# Fitting a minibinder to a DUF4412 protein

Methionine is the signature residue of this site on the DUF4412 domain-containing protein from Ferruginibacter. Its flexible, oily side chain recurs along the strands and loops that face our 93-residue helical minibinder.

Target sequence: MKKIIVVFLSVISFSSFSQTPGGKIVVKKGQHFVVESSTDGTVKQEMMGQSMEMKISSATKLSAEIKDSKDNKYTITQMVTAMKSSFSGMGQEKTFDSDKKEDMDGEAGAVYKDKFNVPKDVIITNEGKSIAGADTTKKNSKPDDNPMAAIMDLMGGGQDNVTTVLFLVIPGGKKAGDTWQDSSVNEGVKMKRTYTLNAIANKEAAVSINAVVDINKTMQVQGMDMNAVMTSKIISTVLVDVLSNIQKENKSTMEIIGTIDVMGQSVPITAKGSSLTSVKAM

Starting binder: DKTEKKIRVLTFVFVFIPMYFQNAGADDDNEDELDRILRIAVELVMFLVDNDDPEEQEEFLDELIERNKGNPRMVSKIKKVYSFVKFLLKLLK

Computed backbone of the complex, before any changes:
């Protein structure tokens, strides 16, 4: 009786141990990845009986190579190899596609030519902490009032940095069904993310992320009072390579509902978005 | 007019700037930077709606950059917000 129980427990422990996340990024010098990211969004506001809508999309393709592995850090050489964006709203429609010569020769292409296919090194710890580099923006560079350049700059928050899109680090020792959280509470902004490890199969972990951001912020700037009350809900489904912690796929949806009170107006706002990130080994 | 334009631009700015920060991850001191960049965005909207002269607009941007020169990440964000606000103002013409 006791010998059979011991053997059974040993078999279970061995199987669980072989698929348990290690809690750190594991990659090798010389590995190469291609990251494709896309985002679609719609923002609506209502003011003075008028509904105003903006639709925005962006897509970015990155190449990444593990250049160095030293002192529990990885140096990754990344390069933006393709970009697409579109905007629709206020009677305007604008598009940019880096694969089209006329777009690269136009106003938007002129802004990005020196960033396109240009190697950039970034550093991440094996625990997933990005080490911020110095701002490489030239001191005397003029901001471009080109609308596609502005959209690509703003919408590219993190999509042009492989350290934010290549990895999702699952804490060591997590098993299917386990949850963990991170959160912040800062002056009128509350954020909470709940992670669920749904399953581990074939060296892949399926992770669900449920994020809620509550904004209730009052500001006085130059004698003007403003109040923003918004709730953002983000639901993500992620496939993670259990050994490396590379996020092979991330599908997300976002909804924002809120009201902004400014200059005697109460402006209802809604936003909806979706995003997809995929990573392929080369 | 100018008041309506300010309100419309401010409401879009208050949606897009937090969306940018939500994608930046959880690693850094984003709280203090979010409040600061929102305050700067309000200053930018108020100034740029009232002043059409590109040279005066660039001088105002240079002042904001100088005020924040010890924080390269904030300088980068200020430039992005400036470009976005100018973009929105062009759409509303």
């Amino acid at each position: 009786m006791k010998k059979i129980i011991v053997v059974f427990l040993s078999v279970i422990s061995f199987s669980s141990f072989s698929q348990t996340p290690g809690g750190k990024i594991v990659v090798k010098k010389g590995q190469h990845f291609v990251v494709e990211s896309s985002t679609d969004g719609t923002v609506k506001q209502e003011m003075m009986g008028q509904s105003m809508e903006m639709k925005i999309s962006s897509a970015t393709k990155l190449s990444a190579e593990i250049k160095d592995s030293k002192d529990n850090k990885y140096t990754i050489t990344q390069m933006v190899t393709a970009m697409k964006s579109s905007f629709s709203g206020m009677g305007q429609e604008k598009t940019f596609d880096s694969d089209k010569k006329e777009d690269m020769d136009g106003e938007a292409g002129a802004v990005y030519k020196d960033k396109f296919n240009v190697p950039k090194d970034v550093i991440i710890t094996n625990e997933g902490k990005s080490i911020a580099g110095a701002d490489t923006t030239k001191k005397n560079s003029k901001p471009d009032d080109n609308p596609m350049a502005a959209i690509m700059d703003l919408m590219g928050g993190g999509q042009d940095n492989v350290t934010t899109v290549l990895f999702l680090v699952i804490p060591g020792g997590k098993k299917a069904g386990d949850t963990w959280q991170d959160s912040s509470v800062n002056e009128g902004v509350k954020m909470k993310r709940t992670y669920t490890l749904n399953a581990i199969a074939n060296k892949e972990a399926a992770v669900s992320i449920n994020a809620v951001v509550d904004i209730n912020k009052t500001m006085q700037v130059q004698g003007m009072d403003m109040n923003a009350v918004m709730t953002s809900k983000i639901i993500s489904t992620v496939l993670v390579d259990v050994l490396s912690n590379i996020q092979k796929e991330n599908k997300s949806t976002m909804e924002i509902i809120g009201t902004i009170d400014v200059m005697g107006q109460s402006v209802p706002i809604t936003a909806k978005g979706s995003s997809l990130t995929s990573v392929k080994a080369m | 007019d100018k008041t309506e334009k300010k309100i419309r631009v401010l409401t879009f700015v208050f949606v897009f700037i937090p969306m940018y920060f939500q994608n930046a991850g959880a690693d850094d001191d984003n709280e203090d930077e979010l409040d600061r960049i929102l305050r700067i965005a309000v200053e930018l909207v108020m100034f740029l709606v009232d002043n059409d002269d590109p040279e005066e607009q660039e001088e105002f941007l240079d002042e904001l950059i100088e005020r924040n020169k010890g924080n390269p990440r904030m300088v980068s964000k200020i430039k992005k917000v400036y470009s976005f606000v100018k973009f929105l103002l062009k759409l509303l013409k």

Every structure here, and every rise, fall or neutral effect, is a computational estimate rather than a measurement. Each mutant is built from and compared with the reference, the best design so far, initially the starting binder.

## 1. K90E

Q: After K90E, does predicted binding go down?

A: No, it stays level. Reversing this charge in binder helix 4 removes a salt bridge to target D145 and leaves glutamate grazing target Q92. The bridge appears dispensable.

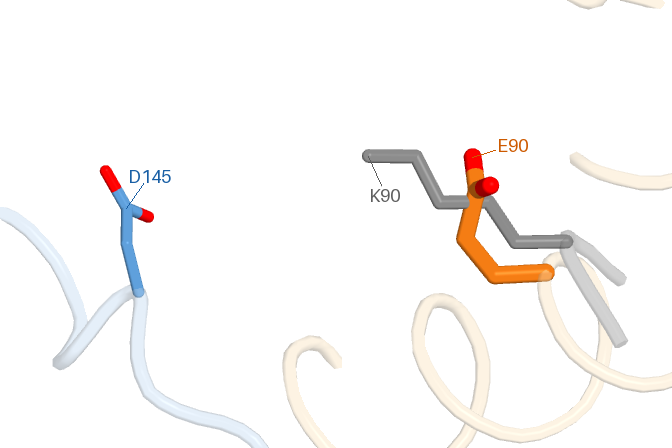
K90E and target D145, with the old side chain gray, the new one orange and the target blue. Here and below, any dashes link polar atoms that lie close in one sampled model; the description keeps to bonds found in a majority of the models.

## 2. F87L

Q: Is the F87L mutant expected to bind worse?

A: No, about equally. In helix 4, leucine keeps the ring's contacts with target P147 and I151 but loses the target's own F87. Binder K86 gains a salt bridge to target D145, which may compensate.

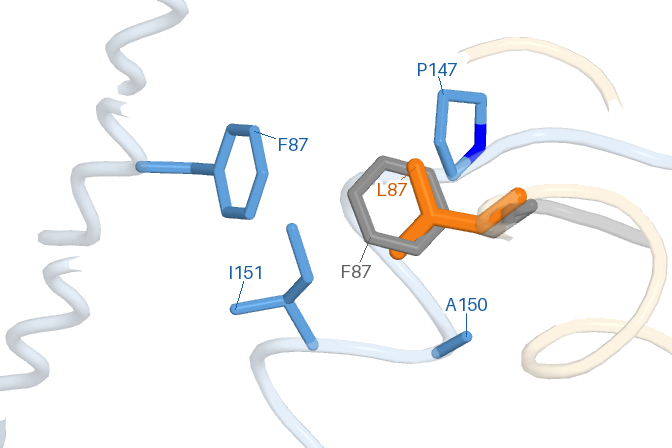
F87L with target F87, P147 and I151.

## 3. L10M/E31D

Q: Does L10M/E31D leave predicted binding increased, decreased or unchanged?

A: Unchanged. Methionine in helix 1 lies against target M224 and M226, as leucine does. Aspartate in helix 2 still meets target N186 but escapes the like charge of target E187. Any relief may be offset elsewhere, as binder K90 loses its salt bridge.

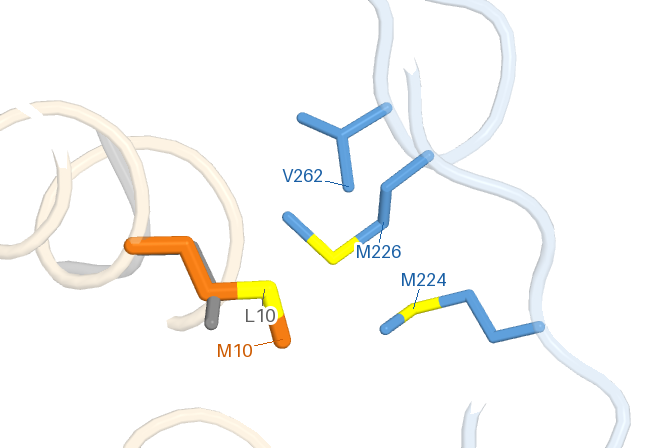
L10M with target M224, M226 and V262.

## 4. L88I

Q: In which direction does L88I push modelled binding?

A: Nowhere; it stays put. Either isomer reaches from helix 4 to target M54, whose flexibility probably accommodates the different branching.

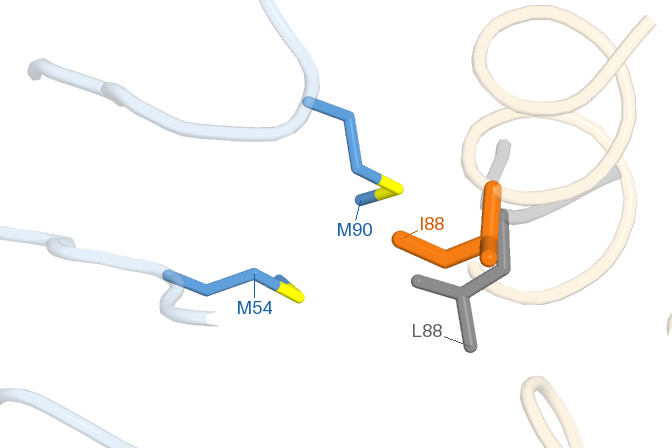
L88I with target M54 and M90.

## 5. F84I

Q: After F84I, does computed binding fall?

A: No, it holds level. Isoleucine takes over the ring's contact with target L154, suggesting that this helix 4 position need not be aromatic.

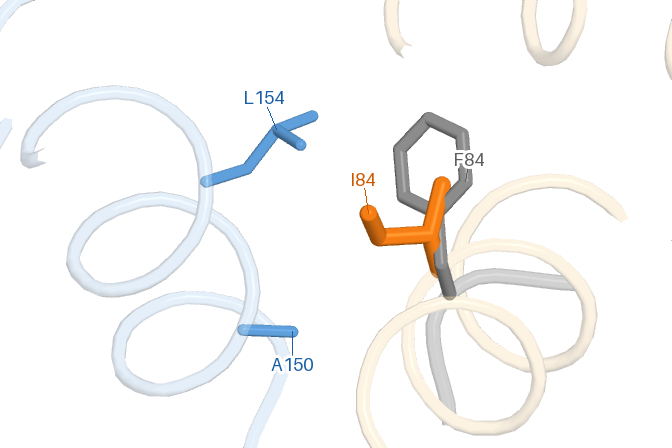
F84I with target A150 and L154.

## 6. K79S

Q: Is the K79S mutant predicted to bind worse?

A: No, about equally. Lysine in helix 4 hydrogen-bonds to the backbone of target K138, whereas the short serine only brushes target N140 and P143. New hydrogen bonds from binder E31 to target S184 and N186 may balance the loss.

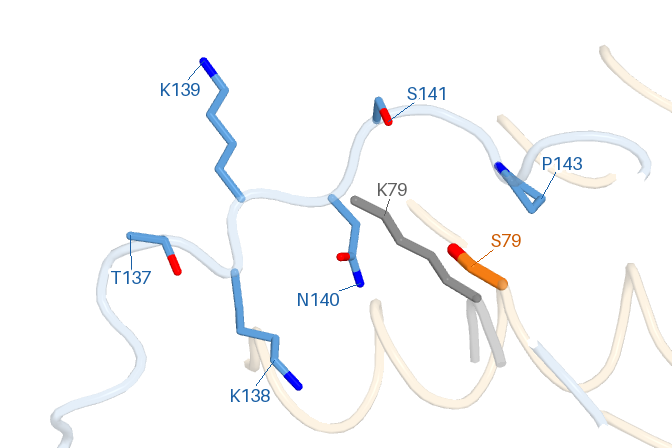
K79S with target K138, N140 and P143.

## 7. L34V

Q: Is predicted binding increased, decreased or unchanged by L34V?

A: Unchanged. Leucine in helix 2 only skims target V189, and the shorter valine has no lasting contact. There is probably little to lose.

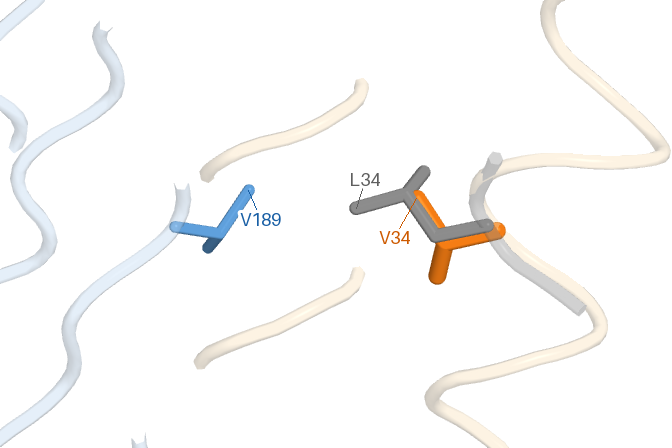
L34V with target V189.

## 8. N23Q

Q: Which way does N23Q push computed binding?

A: Neither way. Lengthening this loop amide trades a faint contact with target G157 for an equally faint touch on target M155.

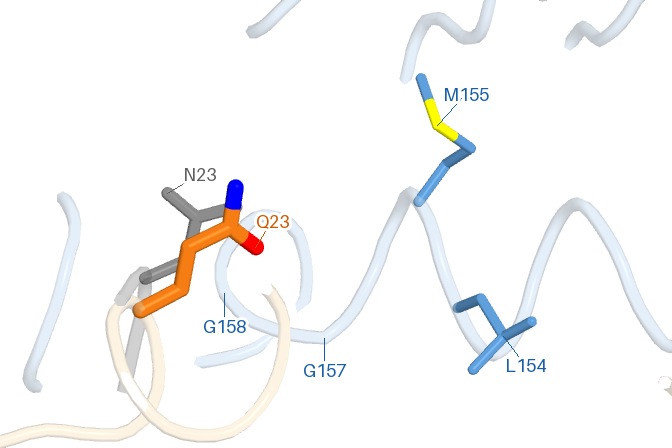
N23Q with target M155 and G157.

## 9. Q22T/F87V

Q: After Q22T/F87V, does predicted binding drop?

A: No, it stays level. Threonine in the binder loop retains target V213 but gives up glutamine's contact with target I234 and hydrogen bond to target S232. Valine keeps target P147 while losing target F87 and I151. Binder L34 and S83 gain contacts, though these do not clearly explain the tolerance.

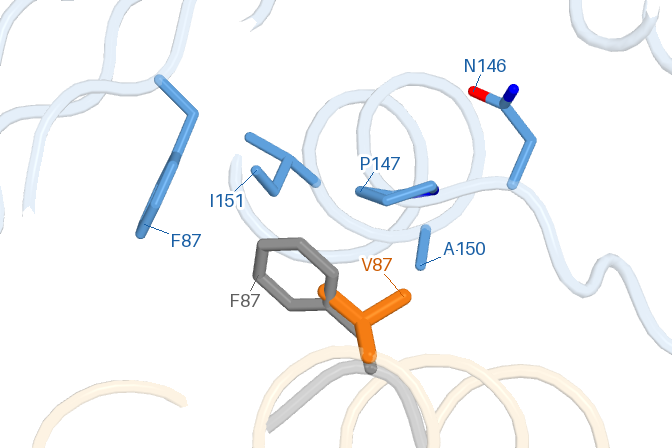
F87V with target F87, P147 and I151.

## 10. E31K

Q: Is the E31K mutant expected to bind worse?

A: No, about equally. Lysine leaves target N186 to lie along target S184 and M191. It avoids the target's acidic E187 but approaches its basic R193, plausibly exchanging one repulsion for another. The starting binder remains the reference.

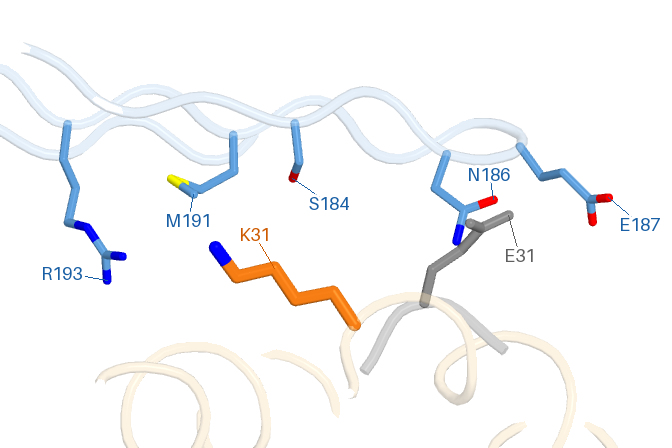
E31K with target S184, N186, E187, M191 and R193.

## 11. V42I

Q: Does V42I leave predicted binding increased, decreased or unchanged?

A: Increased. Valine in helix 2 rests against target V221 and M226; isoleucine keeps these and also reaches target M219. Its extra carbon probably fills this hydrophobic patch more fully. Elsewhere, the backbone of binder E31 gains a hydrogen bond to target N186, while binder Y20 loses target L154. V42I is carried forward in the new reference.

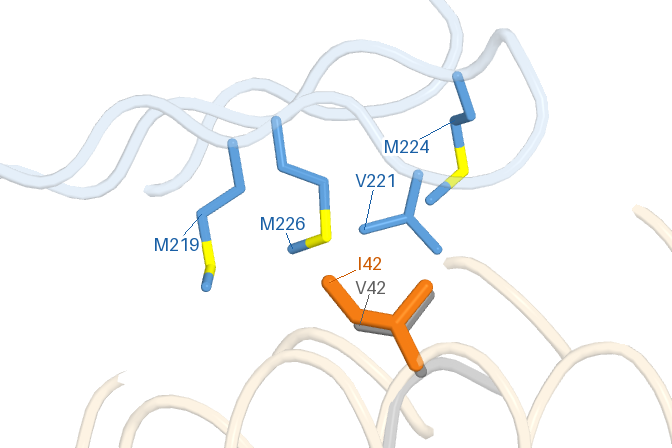
V42I with target M219, V221 and M226.

## 12. E31M/L48I

Q: In which direction does E31M/L48I push modelled binding?

A: Nowhere. Methionine still touches target N186, losing the backbone hydrogen bond there but adding hydrophobic contact with target V189. Binder position 48, also in helix 2, has no persistent target contact before or after. Neither replacement is kept.

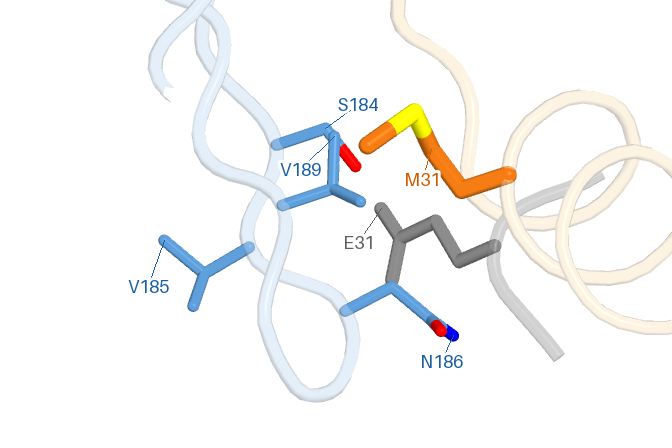
E31M with target N186 and V189.

## 13. F84L

Q: After F84L, does computed binding go down?

A: No, it stays level. Leucine meets target L154 just as phenylalanine and isoleucine do, and binder Y20 regains that same partner. A sizeable hydrophobic side chain seems sufficient here.

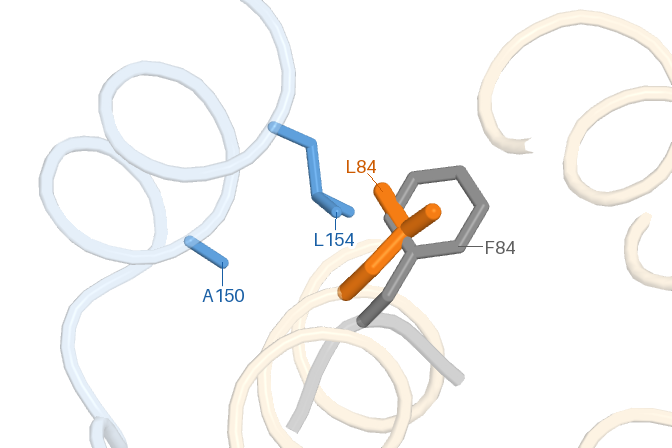
F84L with target A150 and L154.

## 14. E31M

Q: Is the mutant with E31M alone predicted to bind worse?

A: No, about equally. Methionine again trades the backbone hydrogen bond to target N186 for contact with target V189, apparently an even exchange. The reference still carries only V42I.

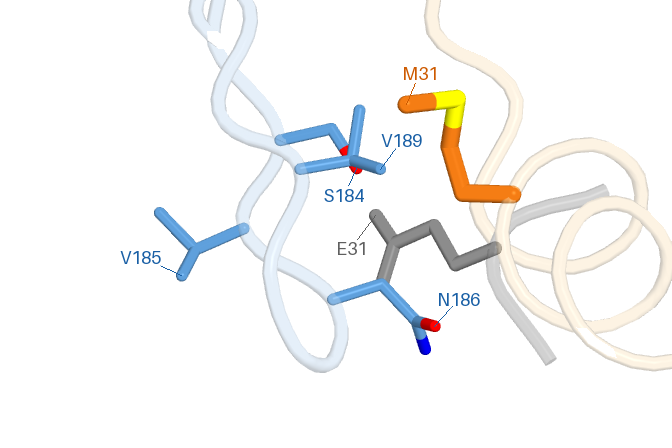
E31M with target S184, N186 and V189.

## 15. E31M/D32K

Q: Is predicted binding increased, decreased or unchanged by E31M/D32K?

A: Increased. Binder position 31 leaves target N186, and its methionine settles against target S184 and M191. Lysine at binder position 32 merely grazes target N186, like the aspartate before it. Farther off, binder K6 hydrogen-bonds to target Q222, the backbone of binder A24 bonds to target R193, and binder Q22 meets target M254. Binder L10, P18 and D35 lose some packing.

Since E31M alone is neutral, adding D32K makes the difference, but whether it needs the methionine is untested. Its own contacts do not explain the gain. Perhaps reversing a charge in this acidic stretch of helix 2 lets the helix and preceding loop sit differently. Both replacements join the reference.

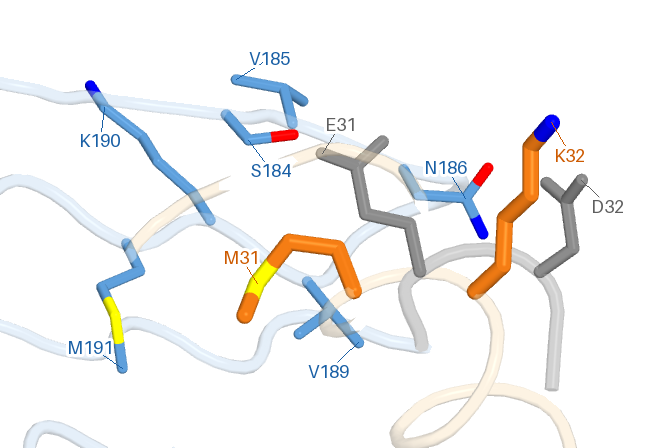
E31M/D32K with target S184, N186 and M191.

## 16. Q22N

Q: Which way does Q22N push computed binding?

A: Downward. The shorter asparagine keeps target M254 and adds target I234, but the backbone hydrogen bond to target R193 disappears. Hydrogen bonds from binder K6, A24 and D28 go too, despite added packing elsewhere.

Threonine is tolerated here in mutant 9, alongside F87V, but that reference lacks the bonds to target R193. Glutamine may therefore matter mainly in the loop's present arrangement. The reference stands.

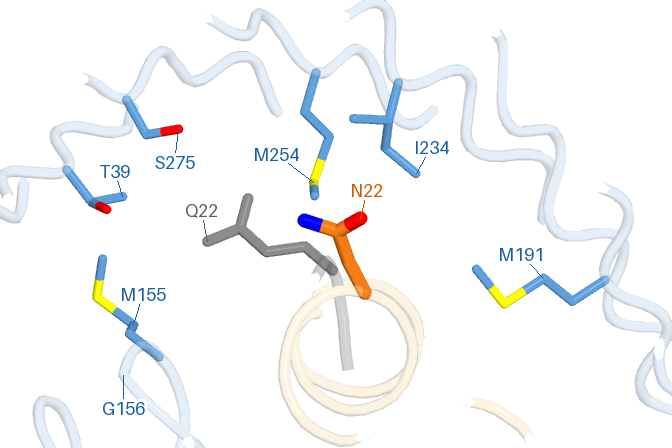
Q22N with target I234 and M254.

## 17. D28Q

Q: After D28Q, does predicted binding go down?

A: Yes, it goes down. Aspartate in helix 2 hydrogen-bonds to target S184 through side chain and backbone, whereas the longer, neutral glutamine only brushes target S184, V185 and N186. Binder M31 gains contacts, but binder K6 and A24 again lose their hydrogen bonds, and binder Q22 leaves target M254. Aspartate probably anchors this region, and it stays.

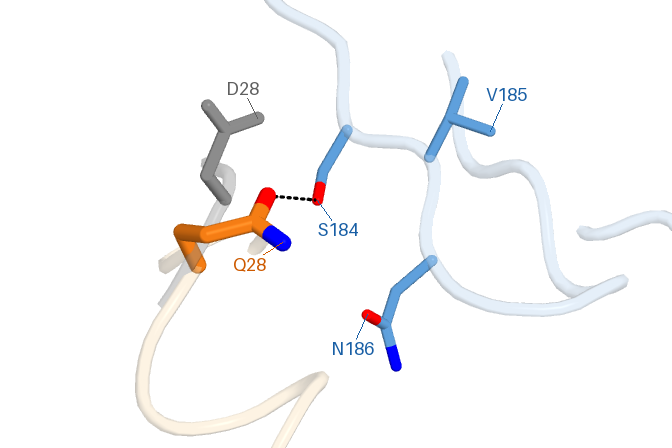
D28Q with target S184, V185 and N186.

## What this target wants

The best design is mutant 15, carrying E31M/D32K/V42I, and it is predicted to bind far better than the start.

Final binder: DKTEKKIRVLTFVFVFIPMYFQNAGADDDNMKELDRILRIAIELVMFLVDNDDPEEQEEFLDELIERNKGNPRMVSKIKKVYSFVKFLLKLLK

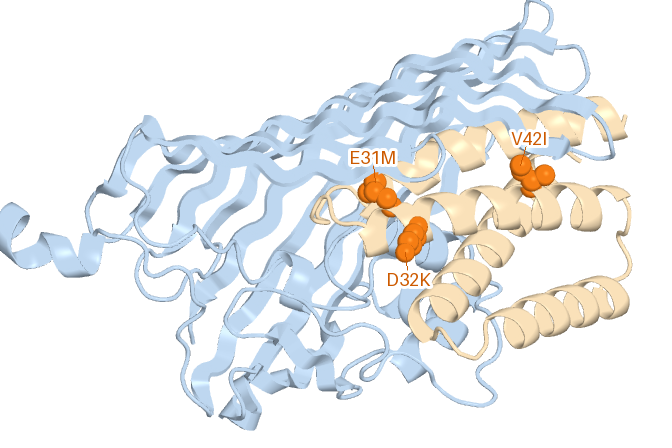
The final complex, with the target pale blue, the binder pale orange and the E31M/D32K/V42I side chains as orange spheres.

The predictions favor a broad hydrophobic face against the target's methionine-rich strands. In the confidently modelled final interface, binder I7, F12, F14, V15, F16 and M19 supply it from helix 1, though none is tested by replacement. In helix 2, isoleucine is favored over valine at position 42, against target M219, V221 and M226.

Beside that face, the predictions favor binder M31 paired with K32, glutamine at 22 and aspartate at 28, with hydrogen bonds to target R193 and S184. Helix 4 appears more forgiving: positions 84, 87 and 88 accept other hydrophobic side chains, and the lysines at 79 and 90 are individually replaceable.

The predictions argue against shortening binder Q22 to asparagine or replacing binder D28 with glutamine in this final setting. In both cases, extra packing elsewhere does not appear to repay the lost hydrogen bonds.